The target is a bacterial four helix bundle protein.

Target sequence: MKWRKMLNLGHKNLNVWKLSLNLISEIYRLTKAYPKEELYGLTSQMRRAVVSVSSNIAEGASRRSYFERKRFYEISRSSLIELDTQLEISLKLNYISDGFINELSNLINHIFAMLTKLIDKTN

Starting minibinder sequence: SEMEEELDKLEDELSDIQIVFAEVIADFIDIVGQTEEAKEAFDKFKEDVEEGKDPDEAIIDFAEKIIEIYSGNEDAKKDPVYRLMKAYVENN

The two are predicted to dock like this:
Amino acid sequence: MKWRKMLNLGHKNLNVWKLSLNLISEIYRLTKAYPKEELYGLTSQMRRAVVSVSSNIAEGASRRSYFERKRFYEISRSSLIELDTQLEISLKLNYISDGFINELSNLINHIFAMLTKLIDKTN
Amino acid sequence: SEMEEELDKLEDELSDIQIVFAEVIADFIDIVGQTEEAKEAFDKFKEDVEEGKDPDEAIIDFAEKIIEIYSGNEDAKKDPVYRLMKAYVENN
């Protein structure tokens, strides 16, 4: 029996990483509805940015050096900022509605806040 | 892509997050350049799921095989999906 339970899991890195996987799912579903002209443009860019959020969280969590962990978390947060801009572009191009983007923005803001806490933690 | 269409047919066998991970791996294969070995690994993943293998084990096996296939490709190893696959496998 695995000992990791929700009540006993105190590692914020696992929580932020799981949230970032949910964000991948949301971005992949969202971009399936984008025009096919964007397949190698905005769709590809957004999918790569959101995967980079998760992969850099995992990289940071695996590093023993505080400096390296902070660096990877900063890269992850930068990828999240990039994705936020791409969502604003999507809204301006009428690919998504205001209502849909509000739910996604809440998830993004939550991950951003958690990453910021990880970055600000003393080494 | 053809692999994404095939994955849509597994909706009854896979959870939403499991389908997305398989789609992420399939996108990686298309972007970095499909090989016969990668195509065979995808087909094996499909067969495993259709035959009732634990989907979490099937995804891990799929990811592990893809990591191995592209391990000699330095451009592929820089890809965020390659790095995500390694992290996912190591955490499970």

Nothing here comes from a binding experiment: every structure and outcome is a prediction.

The first step gives the binder isoleucine in place of Asp16, in helix 2, and alanine in place of Asn91, in helix 6. Predicted binding is stronger. Position 16 gives up a salt bridge to target Arg29 and only grazes that residue and Ser25, while Ala91 settles against target Trp17, which asparagine merely brushed. Binder Ile17 and Pro80 lose some packing. A nonpolar methyl group may suit the tryptophan ring better than an amide, though neither change is tested alone. Both enter the working design.

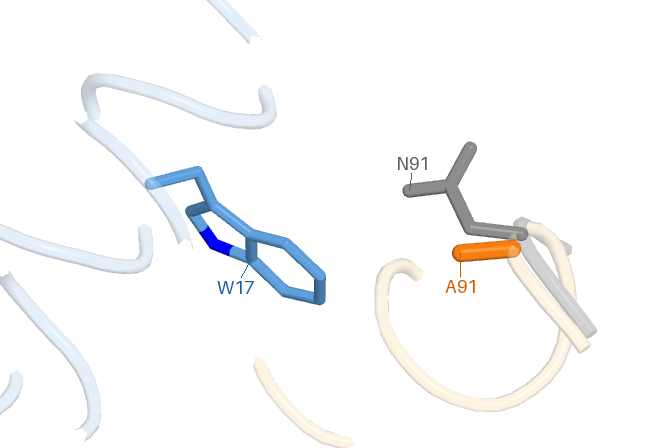
Alanine in place of Asn91 beside target Trp17, with the old side chain gray, the new one orange and target residues blue. Dashes in these pictures mark polar contacts in a single prediction; the text counts only contacts that most of the models share.

Next, helix 2 receives glutamine in place of Ile17 and alanine in place of Val20. The result is a better predicted binder. Gln17, like the isoleucine, lightly touches target Asn22 and Ser25. Val20 lay against target Ile24, Ser25 and Tyr28, whereas alanine keeps only Ser25. The contacts do not explain the gain, although an amide plausibly suits the polar neighbors of position 17. Both changes are kept.

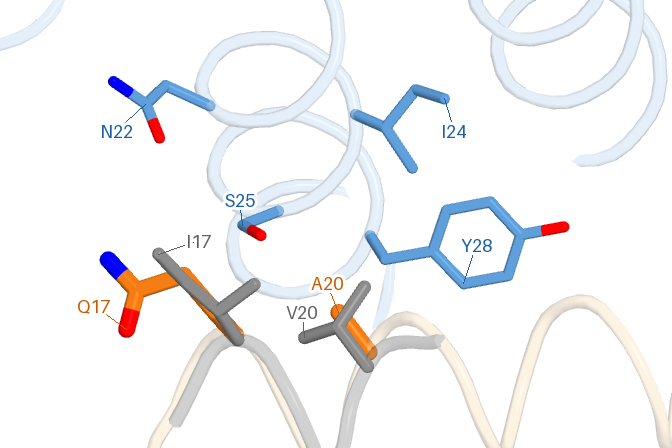
Alanine in place of Val20 and glutamine in place of Ile17, with target Asn22, Ile24, Ser25 and Tyr28.

The third step combines phenylalanine in place of Asp8 in helix 1, histidine in place of Ala20, and tyrosine in place of Leu84 in helix 6. Predicted binding is much weaker, and no reliable complex emerges. Asp8 paired with target Lys32, Ala20 sat against target Ser25, and Leu84 against target Ser54. Losing the charge or crowding either serine with a ring could be responsible. The working design stands.

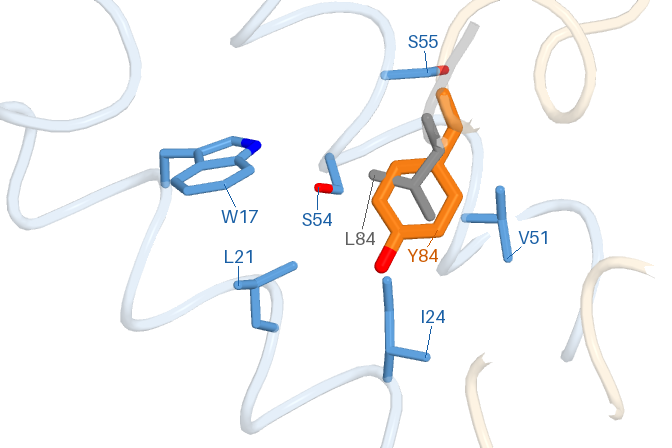
Tyrosine in place of Leu84, with target Trp17, Leu21, Ile24, Val51, Ser54 and Ser55.

Leucine in place of Pro80, at the start of binder helix 6, is predicted to be strongly deleterious. Proline made only glancing contact with target Arg48, Val51 and Ser55, yet the variant cannot be docked with confidence. Proline's rigid ring often helps start a helix, so its value may lie in shaping the backbone. It stays.

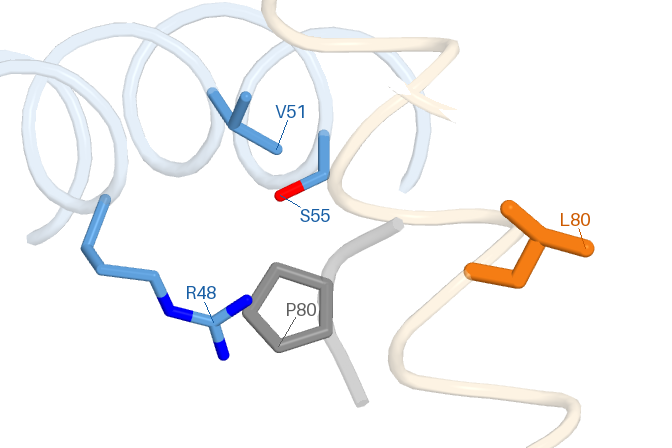
Leucine in place of Pro80, laid onto the earlier design's pose, near target Arg48, Val51 and Ser55.

With methionine in place of Arg83 and tyrosine in place of Leu84, both in helix 6, the design is a far poorer predicted binder. Its position on the target becomes uncertain. Methionine cannot replace the arginine's salt bridge to target Glu59, and tyrosine may be too bulky where leucine met target Ser54. The pair is dropped.

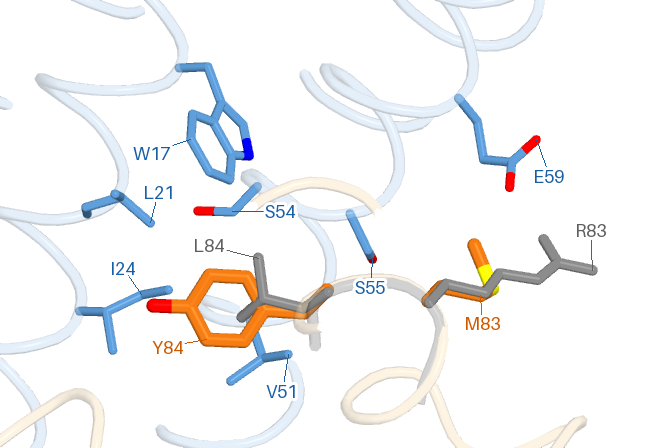
Tyrosine in place of Leu84 and methionine in place of Arg83, with target Trp17, Leu21, Ile24, Val51, Ser54, Ser55 and Glu59.

The next step puts asparagine in place of Asp27, in helix 2, and glutamate in place of Asp79, in the loop before helix 6. Predicted binding is far weaker. Glu79 preserves the salt bridge to target Arg48. Asn27 still rests on target Tyr28, but loses both the hydrogen bond to it and the salt bridge to target Arg47. Elsewhere, binder Pro80 and Leu84 gain packing while Ile16 and Glu23 lose some. The missing charge at 27 is the likelier cause, and neither change is kept.

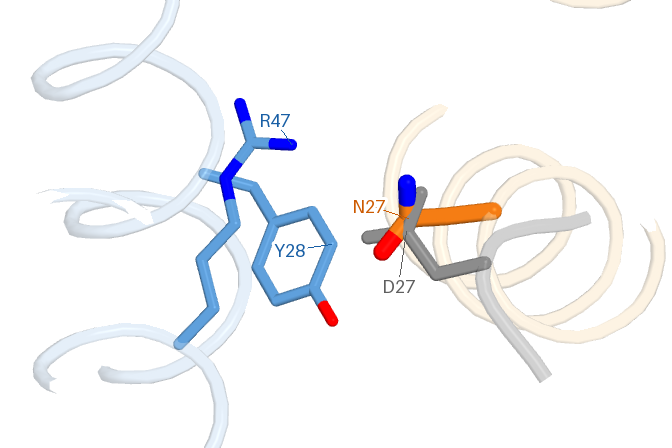
Asparagine in place of Asp27, with target Tyr28 and Arg47.

On its own, leucine in place of Ala20 is predicted to be highly deleterious. Alanine fitted against target Ser25, whereas leucine yields no dependable binding pose. Since valine is accommodated here and the histidine variant also fares badly, space seems limited to small side chains. Alanine remains.

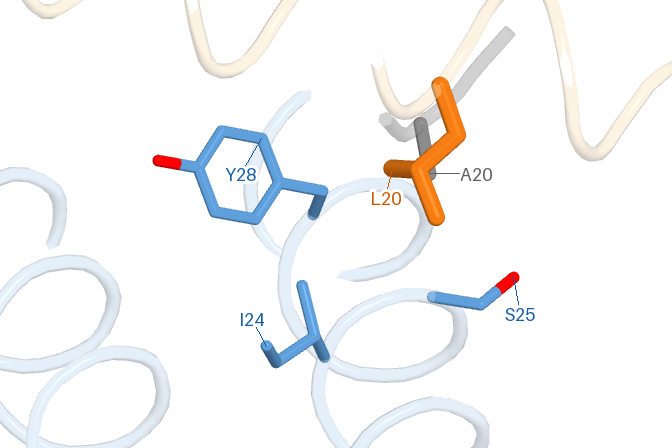
Leucine in place of Ala20, with target Ile24, Ser25 and Tyr28.

Glutamine in place of Glu4, in helix 1, together with glutamate in place of Ala87, in helix 6, makes a much poorer predicted binder. The complex is no longer well defined. Glu4 formed a salt bridge with target Arg47, which a neutral amide cannot do. Ala87 nestled against target His11, with a backbone hydrogen bond, where a longer, charged side chain may not fit. Both changes are discarded.

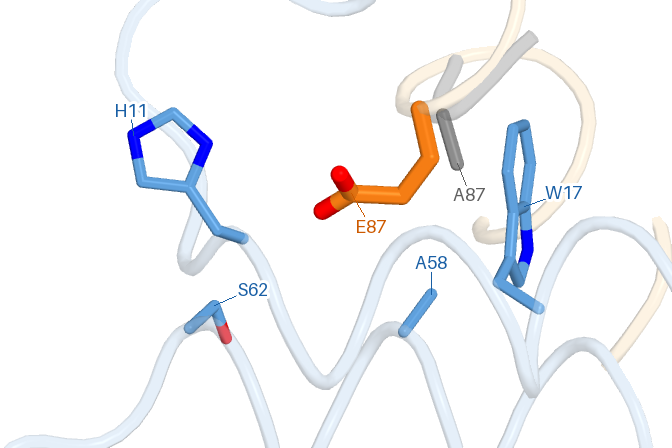
Glutamate in place of Ala87, with target His11, Trp17, Ala58 and Ser62.

Then come glutamine in place of Glu23, in helix 2, and proline in place of Arg83. Predicted binding is much weaker, with no trustworthy placement of the binder. Glu23 leaned on target Tyr28 and paired with Lys32, while Arg83 paired with target Glu59. Both salt bridges become impossible, and proline may also distort helix 6. The working design is unchanged.

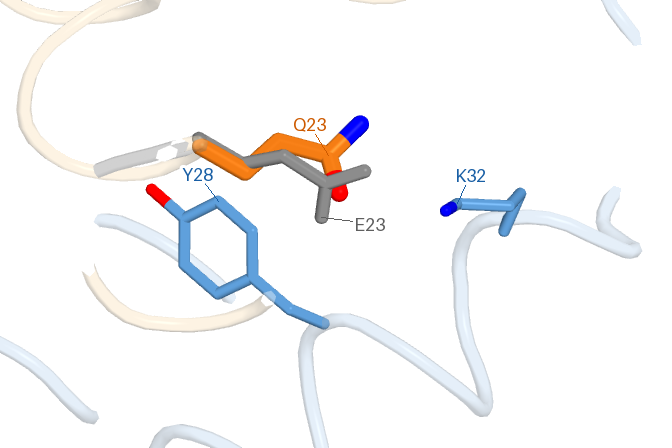
Glutamine in place of Glu23, laid onto the earlier design's pose, near target Tyr28 and Lys32.

The tenth step tries tyrosine in place of Glu4, tyrosine in place of Asp79 and, in helix 6, isoleucine in place of Tyr88. The set is predicted to be strongly deleterious. The salt bridges to target Arg47 and Arg48 from positions 4 and 79 vanish, and position 88 moves from target Leu21 to Trp17. The binder shifts, bringing its Phe21 onto target Leu21 and its Asn92 into a hydrogen bond with the backbone of target Arg4. These new contacts apparently cannot make up for the losses, and the set is rejected.

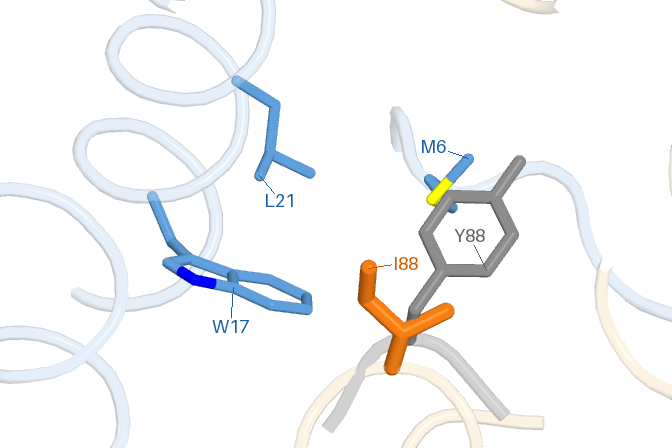
Isoleucine in place of Tyr88, with target Met6, Trp17 and Leu21.

A design with methionine in place of Asp27 and methionine in place of Leu84 is a far poorer predicted binder. It finds no convincing pose. Methionine cannot reproduce the aspartate's polar bonds to target Tyr28 and Arg47, and its flexible chain may fit less well than leucine against target Ser54. Neither change is retained.

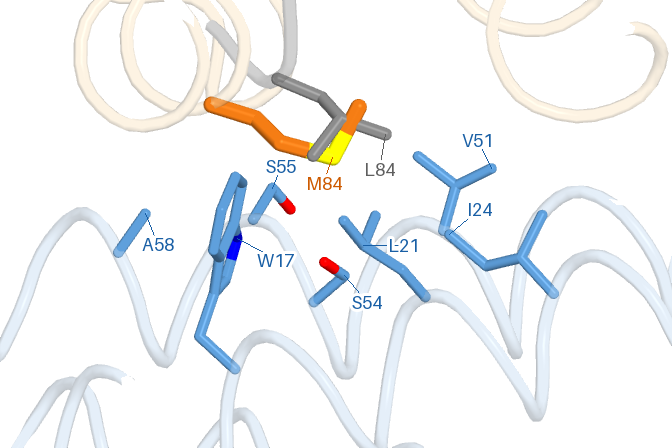
Methionine in place of Leu84, with target Trp17, Leu21, Ile24, Val51, Ser54, Ser55 and Ala58.

Methionine in place of Glu23, alone, is predicted to be roughly neutral. Packing on target Tyr28 persists, while the salt bridge to target Lys32 goes, as does packing between binder Ile16 and target Arg29. This salt bridge therefore looks dispensable when a nonpolar chain covers the tyrosine. The working design keeps glutamate at this step.

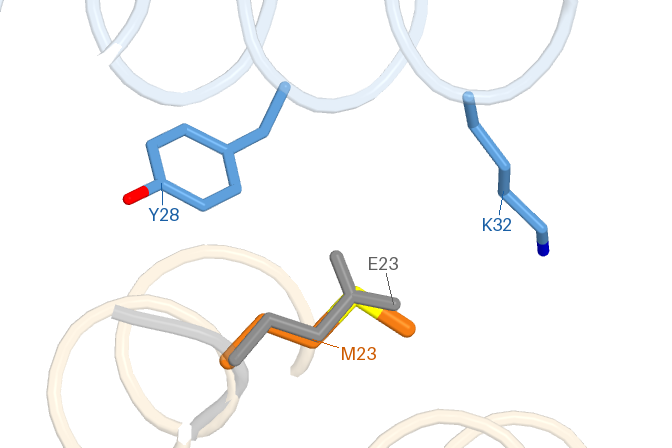
Methionine in place of Glu23, with target Tyr28 and Lys32.

Methionine in place of Glu23 is then combined with leucine in place of Ile19, in helix 2, and alanine in place of Glu90, in helix 6. Predicted binding is stronger. Met23 again lies on target Tyr28, and position 19 loses its faint touch on target Lys32. Position 90 skims target Arg4 and His11 instead of His11 and Lys12, and binder Leu84 gains packing on target Ser55. Because Met23 alone makes little difference, the gain probably involves the other changes, perhaps through the helix-forming tendency of leucine and alanine. All three join the working design.

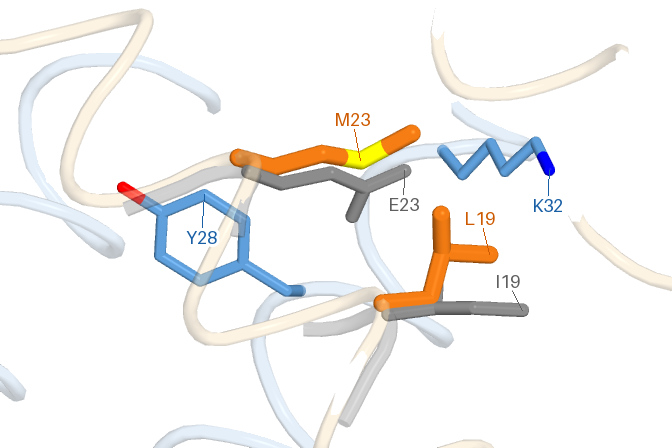
Methionine in place of Glu23 and leucine in place of Ile19, with target Tyr28 and Lys32.

Tryptophan in place of Ile31, in helix 2, and histidine in place of Leu84 are together predicted to be highly deleterious. No reliable complex forms. Ile31 packed against target Arg48, and Leu84 against target Trp17, Ser54 and Ser55. Rigid rings may fit poorly in either space, so the aliphatic residues stay.

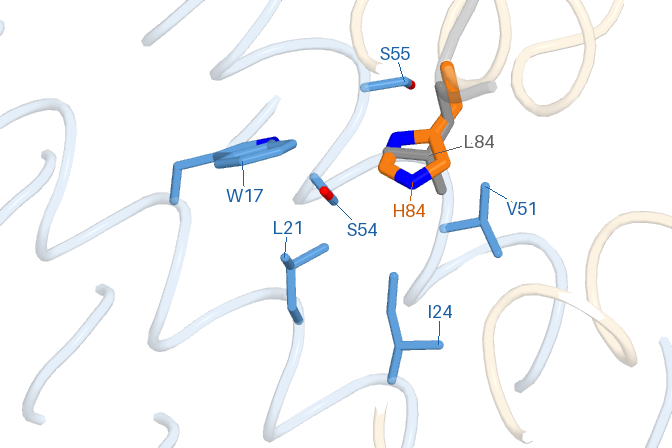
Histidine in place of Leu84, with target Trp17, Leu21, Ile24, Val51, Ser54 and Ser55.

With leucine in place of Met23 and proline in place of Tyr88, predicted binding is far weaker. Leu23 hardly reaches target Tyr28, and Pro88 leaves target Leu21, only grazing Met6. The binder slides: its Phe21 and Pro80 gain packing, but Val24 loses target Val51 and Ala91 loses target Trp17. Proline may disrupt helix 6 besides removing an aromatic contact. Both changes are set aside.

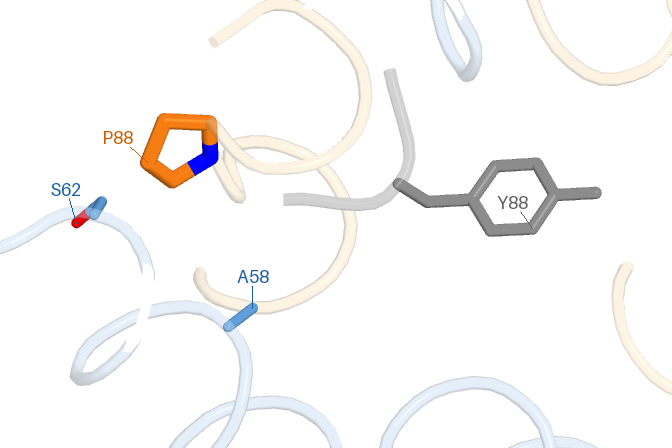
Proline in place of Tyr88, with the old binder laid onto the new pose, near target Ala58 and Ser62.

Alanine in place of Val81, early in helix 6, is predicted to be beneficial. Valine packed on target Val51, which alanine only just touches, so the contacts offer no clear explanation. A smaller, more helix-friendly residue may let its neighbors seat better. The working design adopts it.

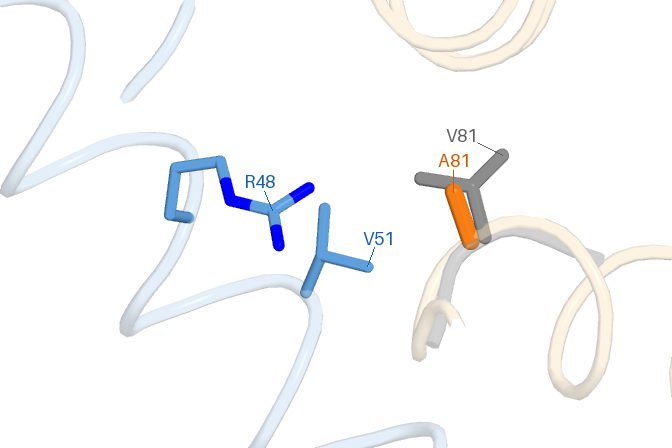
Alanine in place of Val81, with target Arg48 and Val51.

Methionine in place of Phe21, in helix 2, with lysine in place of Glu36, in helix 3, leaves predicted binding essentially unchanged. Neither original residue held a lasting contact with the target. Met21 just brushes target Leu21 and Lys36 stays clear, consistent with the small effect. Neither is carried forward.

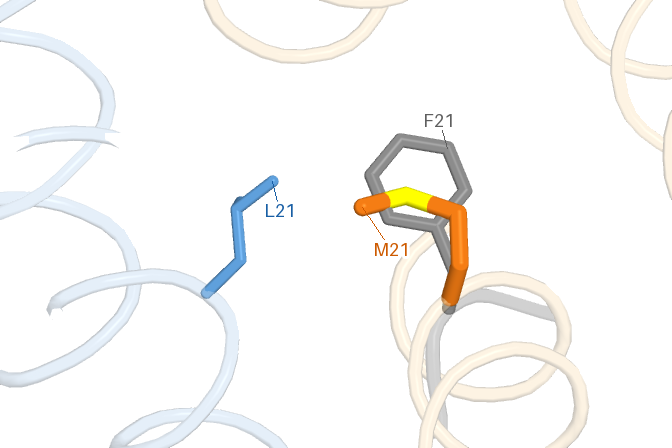
Methionine in place of Phe21, with target Leu21.

The best design overall carries Ile16, Gln17, Leu19, Ala20, Met23, Ala81, Ala90 and Ala91. It is a far better predicted binder than the starting design, with a confidently modelled interface.

Its sequence is: SEMEEELDKLEDELSIQQLAFAMVIADFIDIVGQTEEAKEAFDKFKEDVEEGKDPDEAIIDFAEKIIEIYSGNEDAKKDPAYRLMKAYVAAN

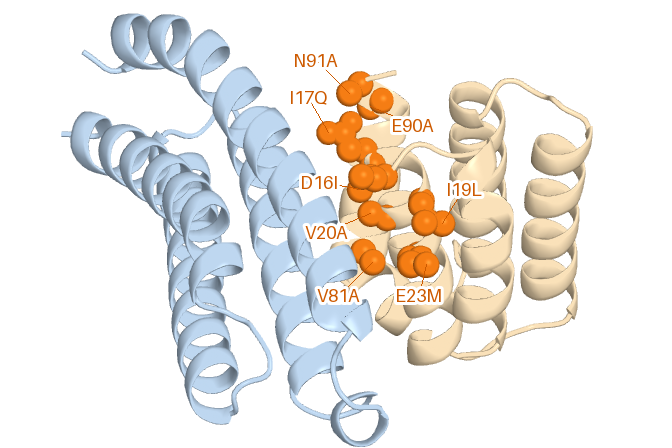
The final complex, with the target pale blue, the binder pale orange and side chains that differ from the start as orange spheres.

Against this target, the predictions favor nonpolar packing from binder helices 2 and 6, supported by complementary charges. Acidic binder residues at 4, 8, 27 and 79 meet target Arg47, Lys32 and Arg48, and binder Arg83 meets target Glu59. Asp27 also hydrogen bonds to target Tyr28, and Gln17 to target Asn22. Binder Met23 and Val24 cover target Tyr28, Ile31 rests on target Arg48, Leu84 and Ala91 on target Trp17, and Tyr88 on target Leu21.

The predictions also favor small residues at binder positions 20, 81 and 91, and proline at 80. The clearest things to avoid are leucine at 20 or 80, each tested alone. Replacing Leu84, removing the charges listed above, enlarging Ala87 and putting proline further into helix 6 also look unfavorable, although that evidence comes only from combined changes.